# Side-chain edits in a nanobody against a YdbL-like protein

The target was the YdbL-like protein DUF1318 from *Desulfotignum*.

Target sequence: MRIKQWALYTIIGIAAVLTLADSVPAQGIKERMKERLPVIAQLKTQGIVGENNRGYLDFVGNEKTHEALIAQENQDRKTVYAHIAKQQNTSLSVVEKNRALQLIERAAPGTYVQMPDGTWVQK

Starting nanobody, numbered sequentially along the chain: QVQLVESGGGLVQAGDSLRLSCAASGRTSGILTMGWFRQAPGKERERVASILLNNGNTDYADSVKGRFTISRDNAKRTLYLQMNTLKPEDTAVYYCAARFSVLDIYWGQGTQVTVSS

Modelled complex:
Amino acid sequence: MRIKQWALYTIIGIAAVLTLADSVPAQGIKERMKERLPVIAQLKTQGIVGENNRGYLDFVGNEKTHEALIAQENQDRKTVYAHIAKQQNTSLSVVEKNRALQLIERAAPGTYVQMPDGTWVQK
Amino acid sequence: QVQLVESGGGLVQAGDSLRLSCAASGRTSGILTMGWFRQAPGKERERVASILLNNGNTDYADSVKGRFTISRDNAKRTLYLQMNTLKPEDTAVYYCAARFSVLDIYWGQGTQVTVSS
């Protein structure tokens, strides 16, 4: 049943995050997140960072490079999630968990992801 | 295959501490995450704590954060759970787990922890 429950969560959150990014008054957030995408993809491929079960990046290897970039990305993600939670009249934690399921589903093969049960796997 | 054997459970009073151990033997190479889960009567098994073996990063359930500490002795192939300030709601069978992949997770037999008020 855990696979079915995991799959159900992945459908809900995709459109809401993208729509919110467009509606947030800080255009800098959308632009900063876009600019970080290639670096974050490289860090994921190198096994330096992965996607945790709350929708944030965590370090998963011994190396901790680009710490400031990762911290800024996570701060921007939290701002976006908080805005979605307010618009949907729900808690931040619900938005975080739903986004985590989307990121886990969308993650490229070889990406480290934290499953809802708190354990990590490499896709 | 990996074999996981838990020990250290027992009956204690609220406020007491316990330390659980999980001895891992057999094939341990390739384990990505180890963790402790628990199951109370009539409830689903839930995560208590986990540790990512690559870098030692830990994750805790909100209900135990600040009271429980997961750690690992790599030389002894042993996973620990230090449980402080125990509450009656911590009463459960505690299971050690080792995850290799999405489909490959192994469990110990469990050890009973009972906390009386």

All structures, and all gains, losses and neutral effects described here, were computed rather than measured.

## R99Y

The R99Y mutant was predicted to bind more weakly than the starting design, which remained the template. In CDR3, Arg99 had formed a salt bridge with target Asp117, hydrogen-bonded to Thr119 and rested against Thr119 and Val121. Tyrosine cannot supply that positive charge, a plausible cause, although the mutant could not be placed reliably.

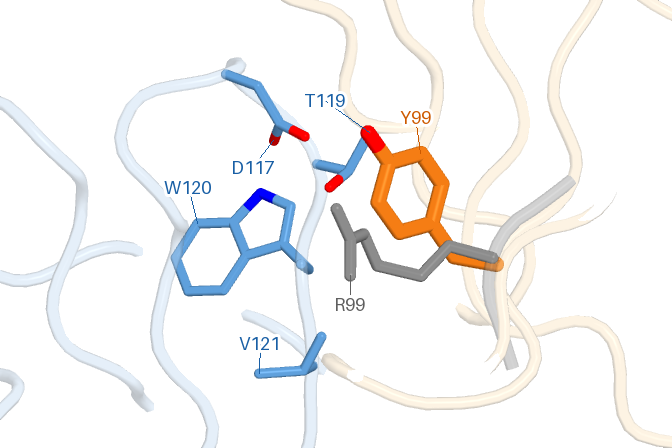
R99Y, overlaid on the template's pose, with the old side chain gray, the new one orange and target Asp117, Thr119, Trp120 and Val121 blue. The close-ups each come from a single predicted structure, whose polar contacts are dashed; some don't hold up in repeat predictions, and the text doesn't count them.

## D59N

For D59N in CDR2, the predicted effect was strongly negative. Asp59 had hydrogen-bonded to target Gln114. Asparagine keeps the size but removes the charge, suggesting that the carboxylate mattered. No dependable pose emerged to confirm this.

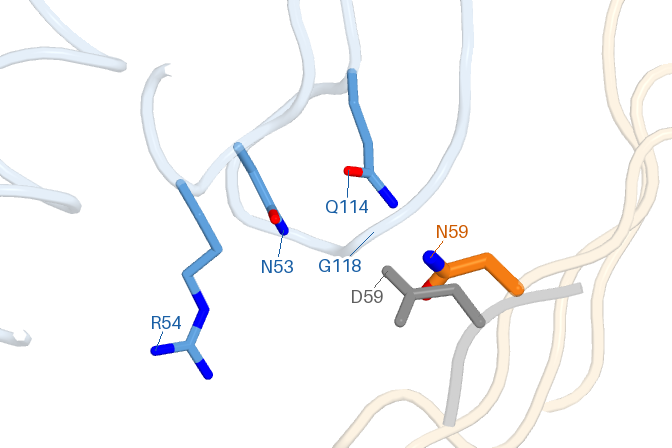
D59N with target Asn53, Arg54, Gln114 and Gly118.

## N57R

N57R, also in CDR2, was predicted to bind much more tightly and became the template. Asn57 had hydrogen-bonded to the backbone of target Phe59. Arginine kept that bond, also reached the Val60 backbone and lay against Trp120, probably helped by its length and its flat, donor-rich tip.

Neighboring contacts shifted too. Binder Leu52 and Asn54 engaged target Tyr112, while Leu32 left Tyr112 and Trp120. Framework Arg47 traded packing against target Asp117 for a hydrogen bond to the Gly118 backbone.

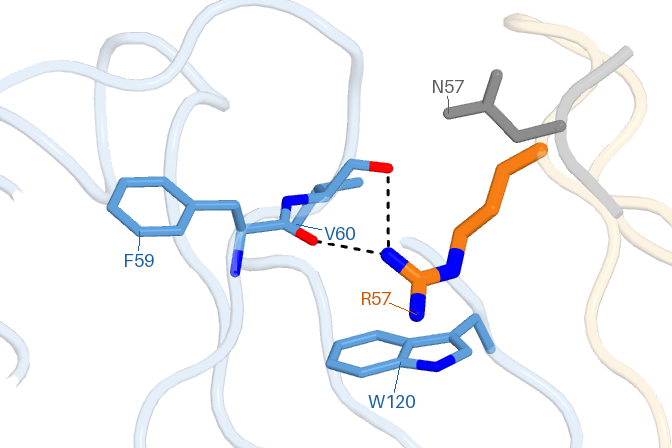
N57R, with the old binder overlaid on the new pose, beside target Phe59, Val60 and Trp120.

## L52R

L52R was a far poorer predicted binder than the template. Leu52 of CDR2 had nestled against target Tyr112 and Trp120. A long, charged side chain may have been hard to bury there, but the mutant's position on the target was uncertain.

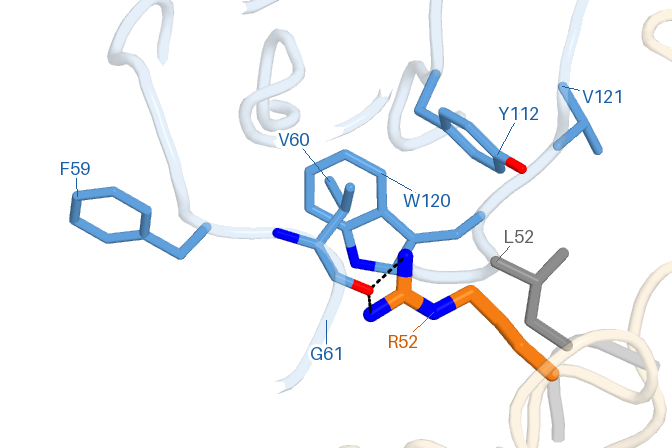
L52R with target Phe59, Val60, Gly61, Tyr112, Trp120 and Val121.

## T33P

In CDR1, T33P was expected to hurt badly. Thr33 had touched target Thr119 and hydrogen-bonded to the Trp120 backbone. Proline contacted both residues but, lacking a donor, made no such bond. Binder Arg57 also exchanged its bond to the target's Val60 backbone for a salt bridge with Asp58.

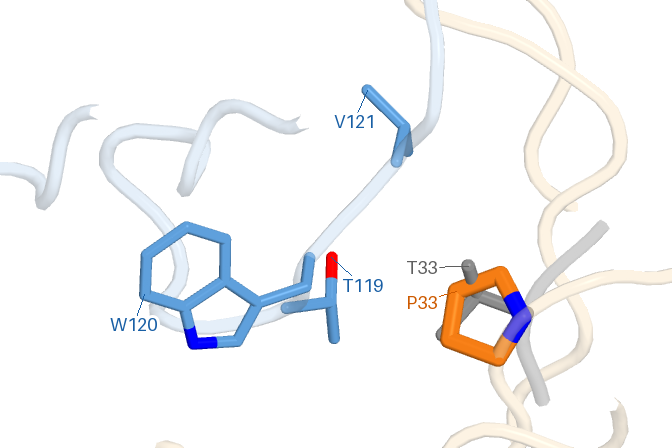
T33P with target Thr119, Trp120 and Val121.

## T33A

T33A was predicted to bind much more weakly. Alanine only grazed target Trp120, losing threonine's hydrogen bond and its contact with Thr119, while binder Arg57 made the same exchange as before. Since alanine imposes none of proline's backbone constraints, the missing hydroxyl was a likely common cause.

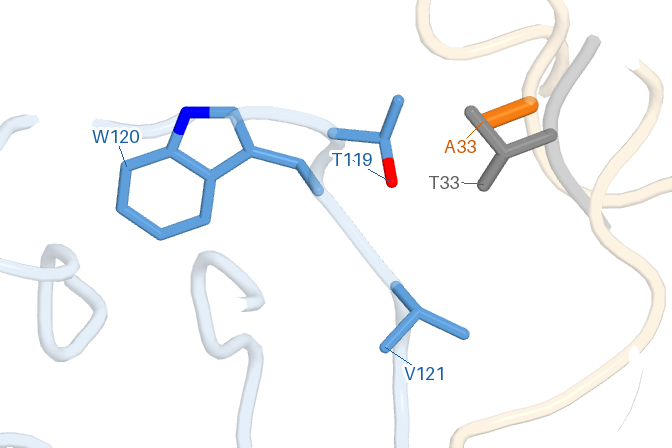
T33A with target Thr119, Trp120 and Val121.

## S101Q

The predicted effect of S101Q in CDR3 was large and negative. Ser101 had merely brushed target Val121, and glutamine found no lasting partner. Binder Asn54 gained packing against target Tyr112, but these small changes did not explain the decline.

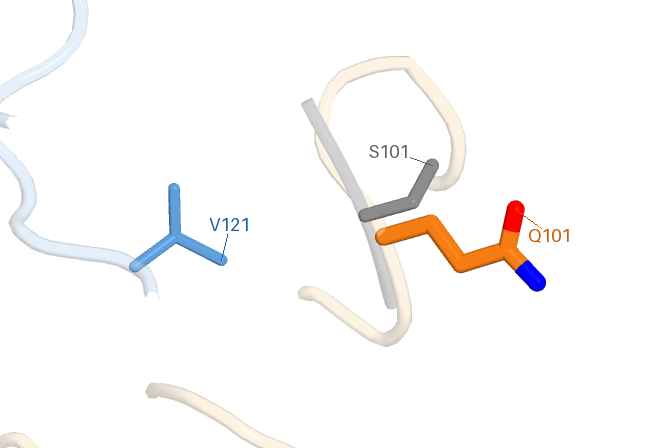
S101Q with target Val121.

## R99F

R99F was a poorer predicted binder. Phenylalanine lay against target Thr119 and Val121, but gave up arginine's salt bridge to Asp117, hydrogen bond to Thr119 and contact with Met115. Binder Phe37 also lost touch with target Thr119, and Leu52 with Trp120. Nonpolar packing apparently could not replace the polar interactions.

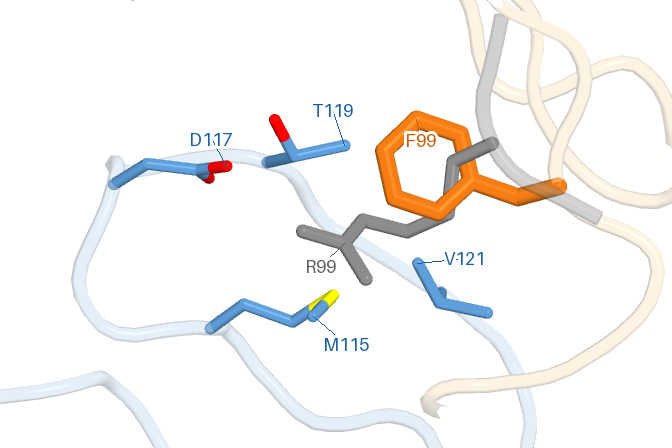
R99F with target Met115, Asp117, Thr119 and Val121.

## D59A

D59A was expected to hurt severely, and it yielded no trustworthy pose. In this template Asp59 only skimmed target Trp120, so its contacts did not account for the loss. Together with D59N, the result suggested a role for the charge, perhaps in organizing nearby binder side chains.

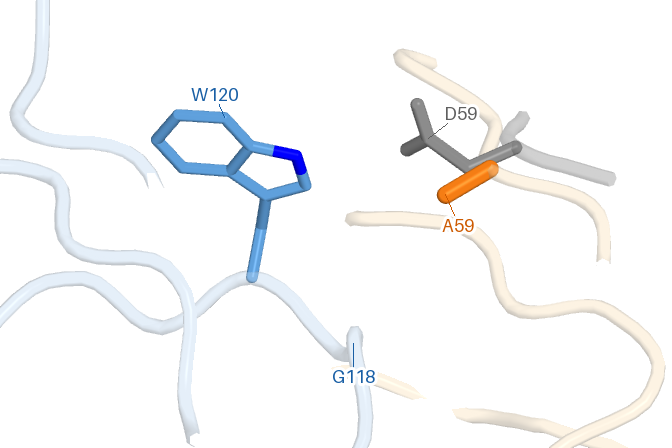
D59A with target Gly118 and Trp120.

## L103R

The L103R mutant was predicted to bind more tightly and became the template, carrying N57R with it. Neither leucine nor arginine at this CDR3 position made lasting contact with the target, so the interface offered no explanation. A charged residue may simply have suited an exposed site better.

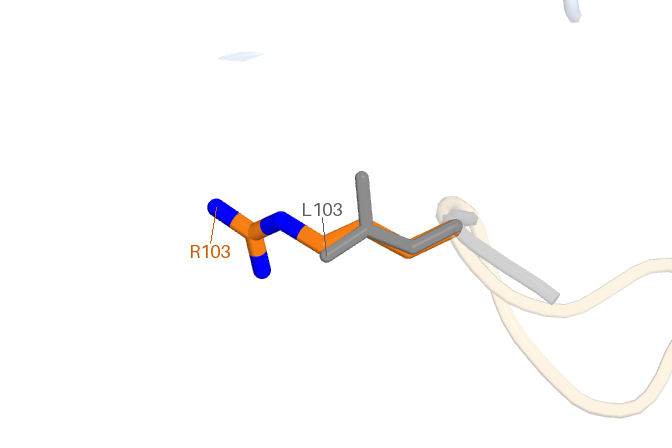
L103R, with no target residue close enough to be drawn.

## L52F

With L52F, predicted binding became much weaker. Phenylalanine met target Tyr112 and Trp120 just as leucine had, but the hydrogen bond to the target's Val60 backbone passed from binder Arg57 to Asn55. The bulkier ring may have disturbed the fit of CDR2.

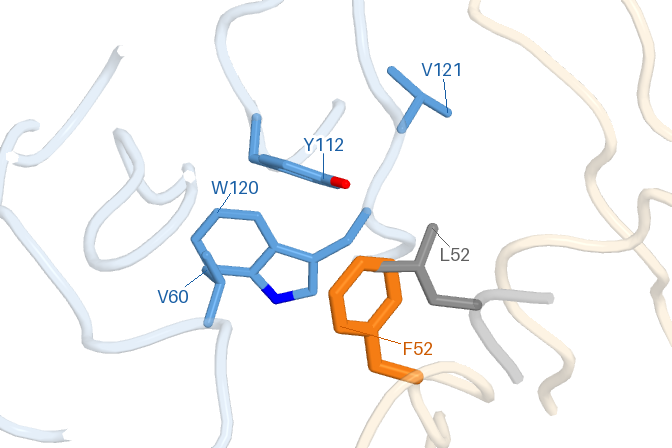
L52F with target Val60, Tyr112, Trp120 and Val121.

## T33S

T33S had a negative predicted effect. Serine preserved the hydrogen bond to the backbone of target Trp120, and binder Asn55, Arg57 and Asp59 picked up polar contacts. The hydroxyl alone therefore seemed insufficient; threonine's methyl group may have helped orient it or fill space.

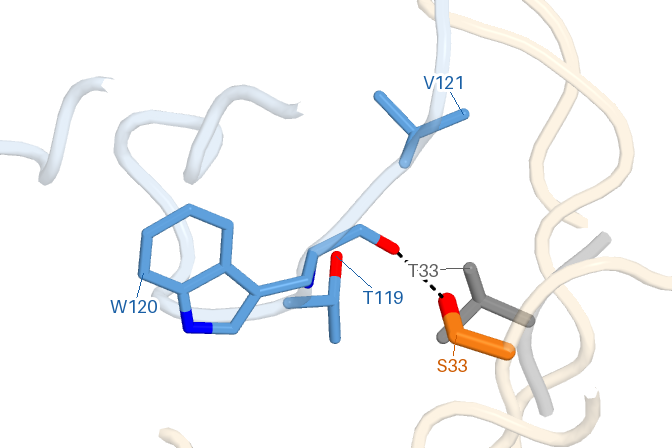
T33S with target Thr119, Trp120 and Val121.

## V102I

V102I left predicted binding about the same, and the template kept valine. Both side chains sat against target Met115 and Lys123 from this CDR3 position. The site seemed to accommodate the extra carbon without rewarding it.

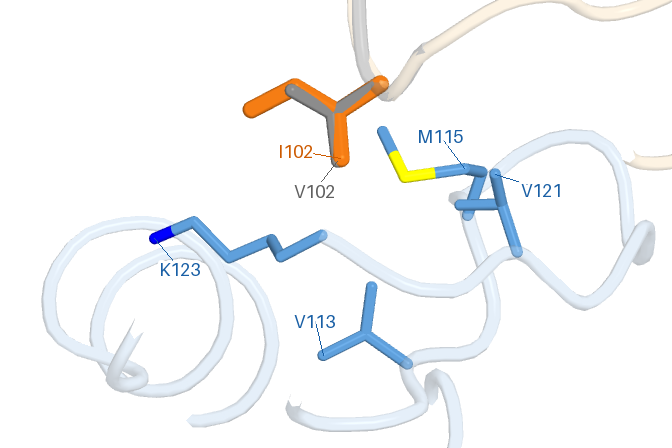
V102I with target Val113, Met115, Val121 and Lys123.

## R99M

R99M was predicted to bind far more weakly. Methionine touched only target Thr119, losing arginine's polar bonds to Asp117 and Thr119 and its packing against Met115 and Val121. New contacts from binder Leu32, Arg47 and Val102 did not compensate. A long, flexible chain without the charged tip appeared inadequate.

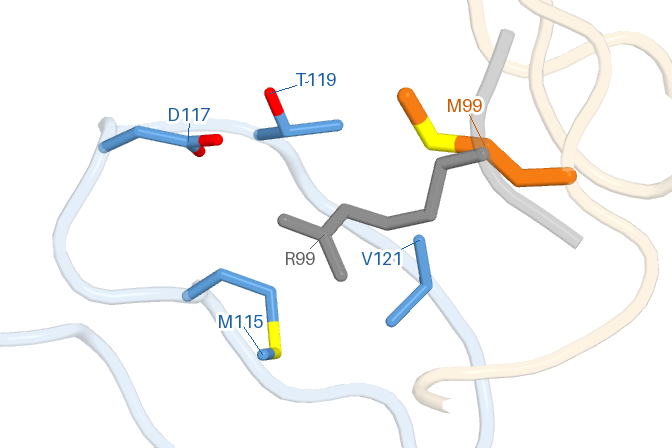
R99M with target Met115, Asp117, Thr119 and Val121.

## V102N

V102N was a much poorer predicted binder. Valine's contacts with target Met115 and Lys123 vanished, and asparagine formed no stable replacement. Binder Arg57 also lost its bond to the target's Val60 backbone. Given that isoleucine was tolerated, this patch seemed to need a nonpolar partner.

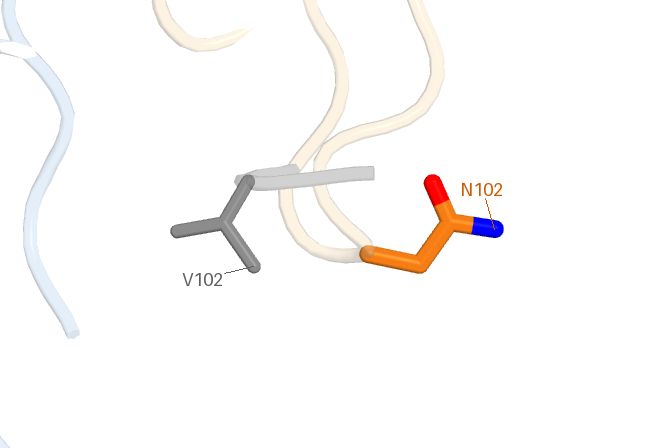
V102N, with the old binder overlaid on the new pose and no target residue close enough to be drawn.

## L52Y

L52Y was expected to hurt greatly. It could not be positioned with confidence, so the fate of leucine's contacts with target Tyr112 and Trp120 was unclear. As with phenylalanine, an aromatic ring may have been the wrong shape.

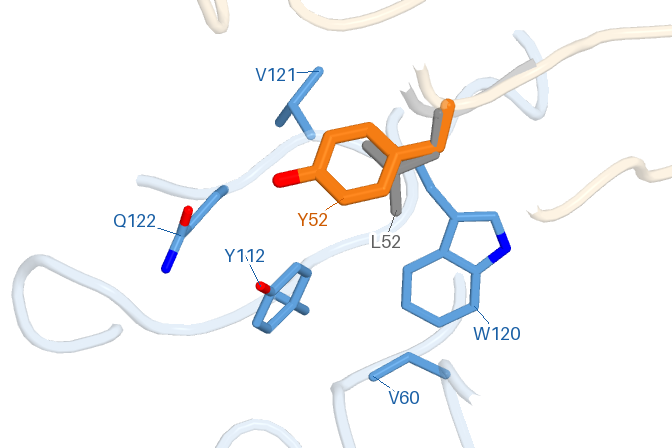
L52Y with target Val60, Tyr112, Trp120, Val121 and Gln122.

## L52A

For L52A, the predicted effect was sharply negative, again without a reliable pose. Alanine was probably too short to reach target Tyr112 and Trp120 as leucine had. With larger residues also disfavored, the site appeared to demand a close match in size and shape.

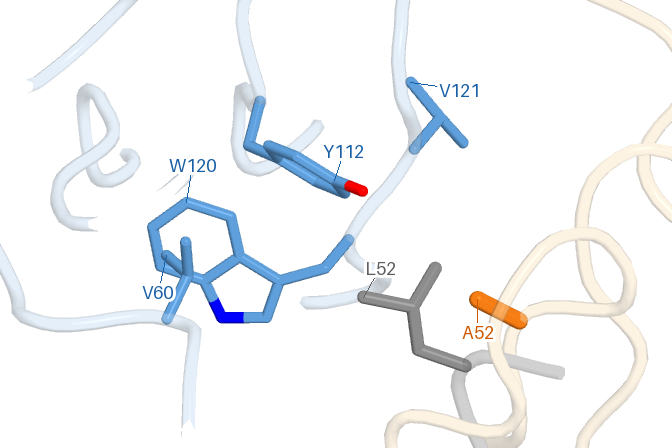
L52A with target Val60, Tyr112, Trp120 and Val121.

## R57L

R57L was predicted to bind much more weakly. Leucine rested against target Val60 but lost arginine's hydrogen bonds to the Phe59 and Val60 backbone, along with the Trp120 contact. Together with the asparagine comparison, this suggested that the position needed both reach and hydrogen-bond donors.

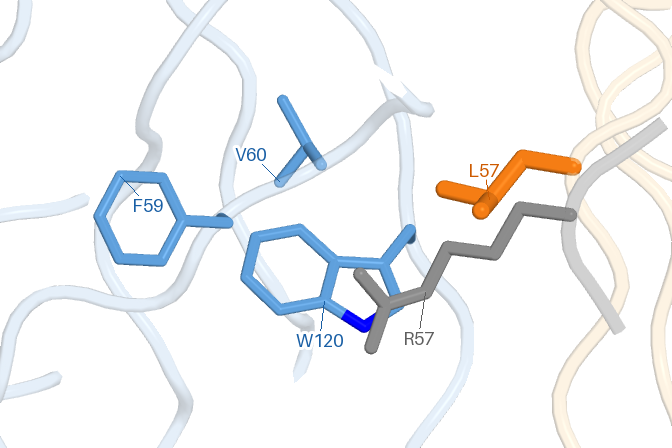
R57L with target Phe59, Val60 and Trp120.

## The final design

The best design was N57R+L103R, a far better predicted binder than the starting nanobody, with a confidently modelled interface.

Final sequence: QVQLVESGGGLVQAGDSLRLSCAASGRTSGILTMGWFRQAPGKERERVASILLNNGRTDYADSVKGRFTISRDNAKRTLYLQMNTLKPEDTAVYYCAARFSVRDIYWGQGTQVTVSS

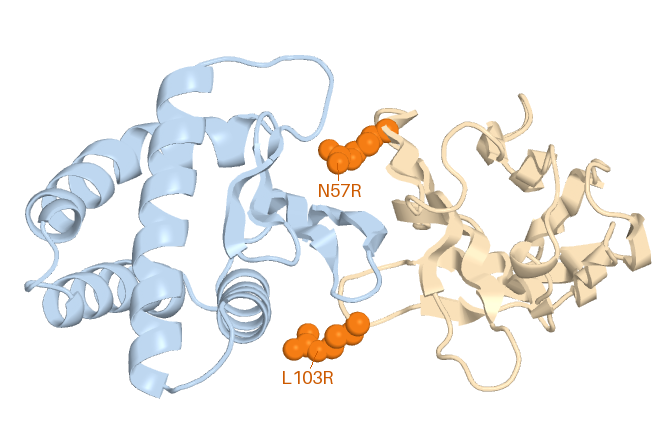
The final complex, with the target pale blue, the binder pale orange and the side chains that differ from the start as orange spheres.

## What this target wants

The predictions favored a binder that covered the target's strands and turn from Tyr112 to Lys123, together with Phe59 and Val60.

Binder positions 57, 99 and 33 supplied the key polar contacts. Arginine was favored at 57 to reach the target's Phe59 and Val60 backbone and lie against Trp120, and at 99 to pair with Asp117 and hydrogen-bond to Thr119. Threonine was preferred at 33, facing the Trp120 backbone.

The nonpolar contacts called for medium-sized aliphatic side chains: leucine at binder position 52 against target Tyr112 and Trp120, and valine or isoleucine at 102 against Met115 and Lys123. Binder Leu32, Phe37, Arg47 and Asn54 completed the interface but were never varied. The predictions also favored Asp59, Ser101 and Arg103 in the binder, for reasons their contacts did not reveal.

They disfavored uncharged replacements for either interface arginine, loss of the charge at 59, and loss of threonine's hydroxyl or methyl at 33. Aromatic, charged or very small residues at 52 and a polar amide at 102 were also predicted to weaken binding.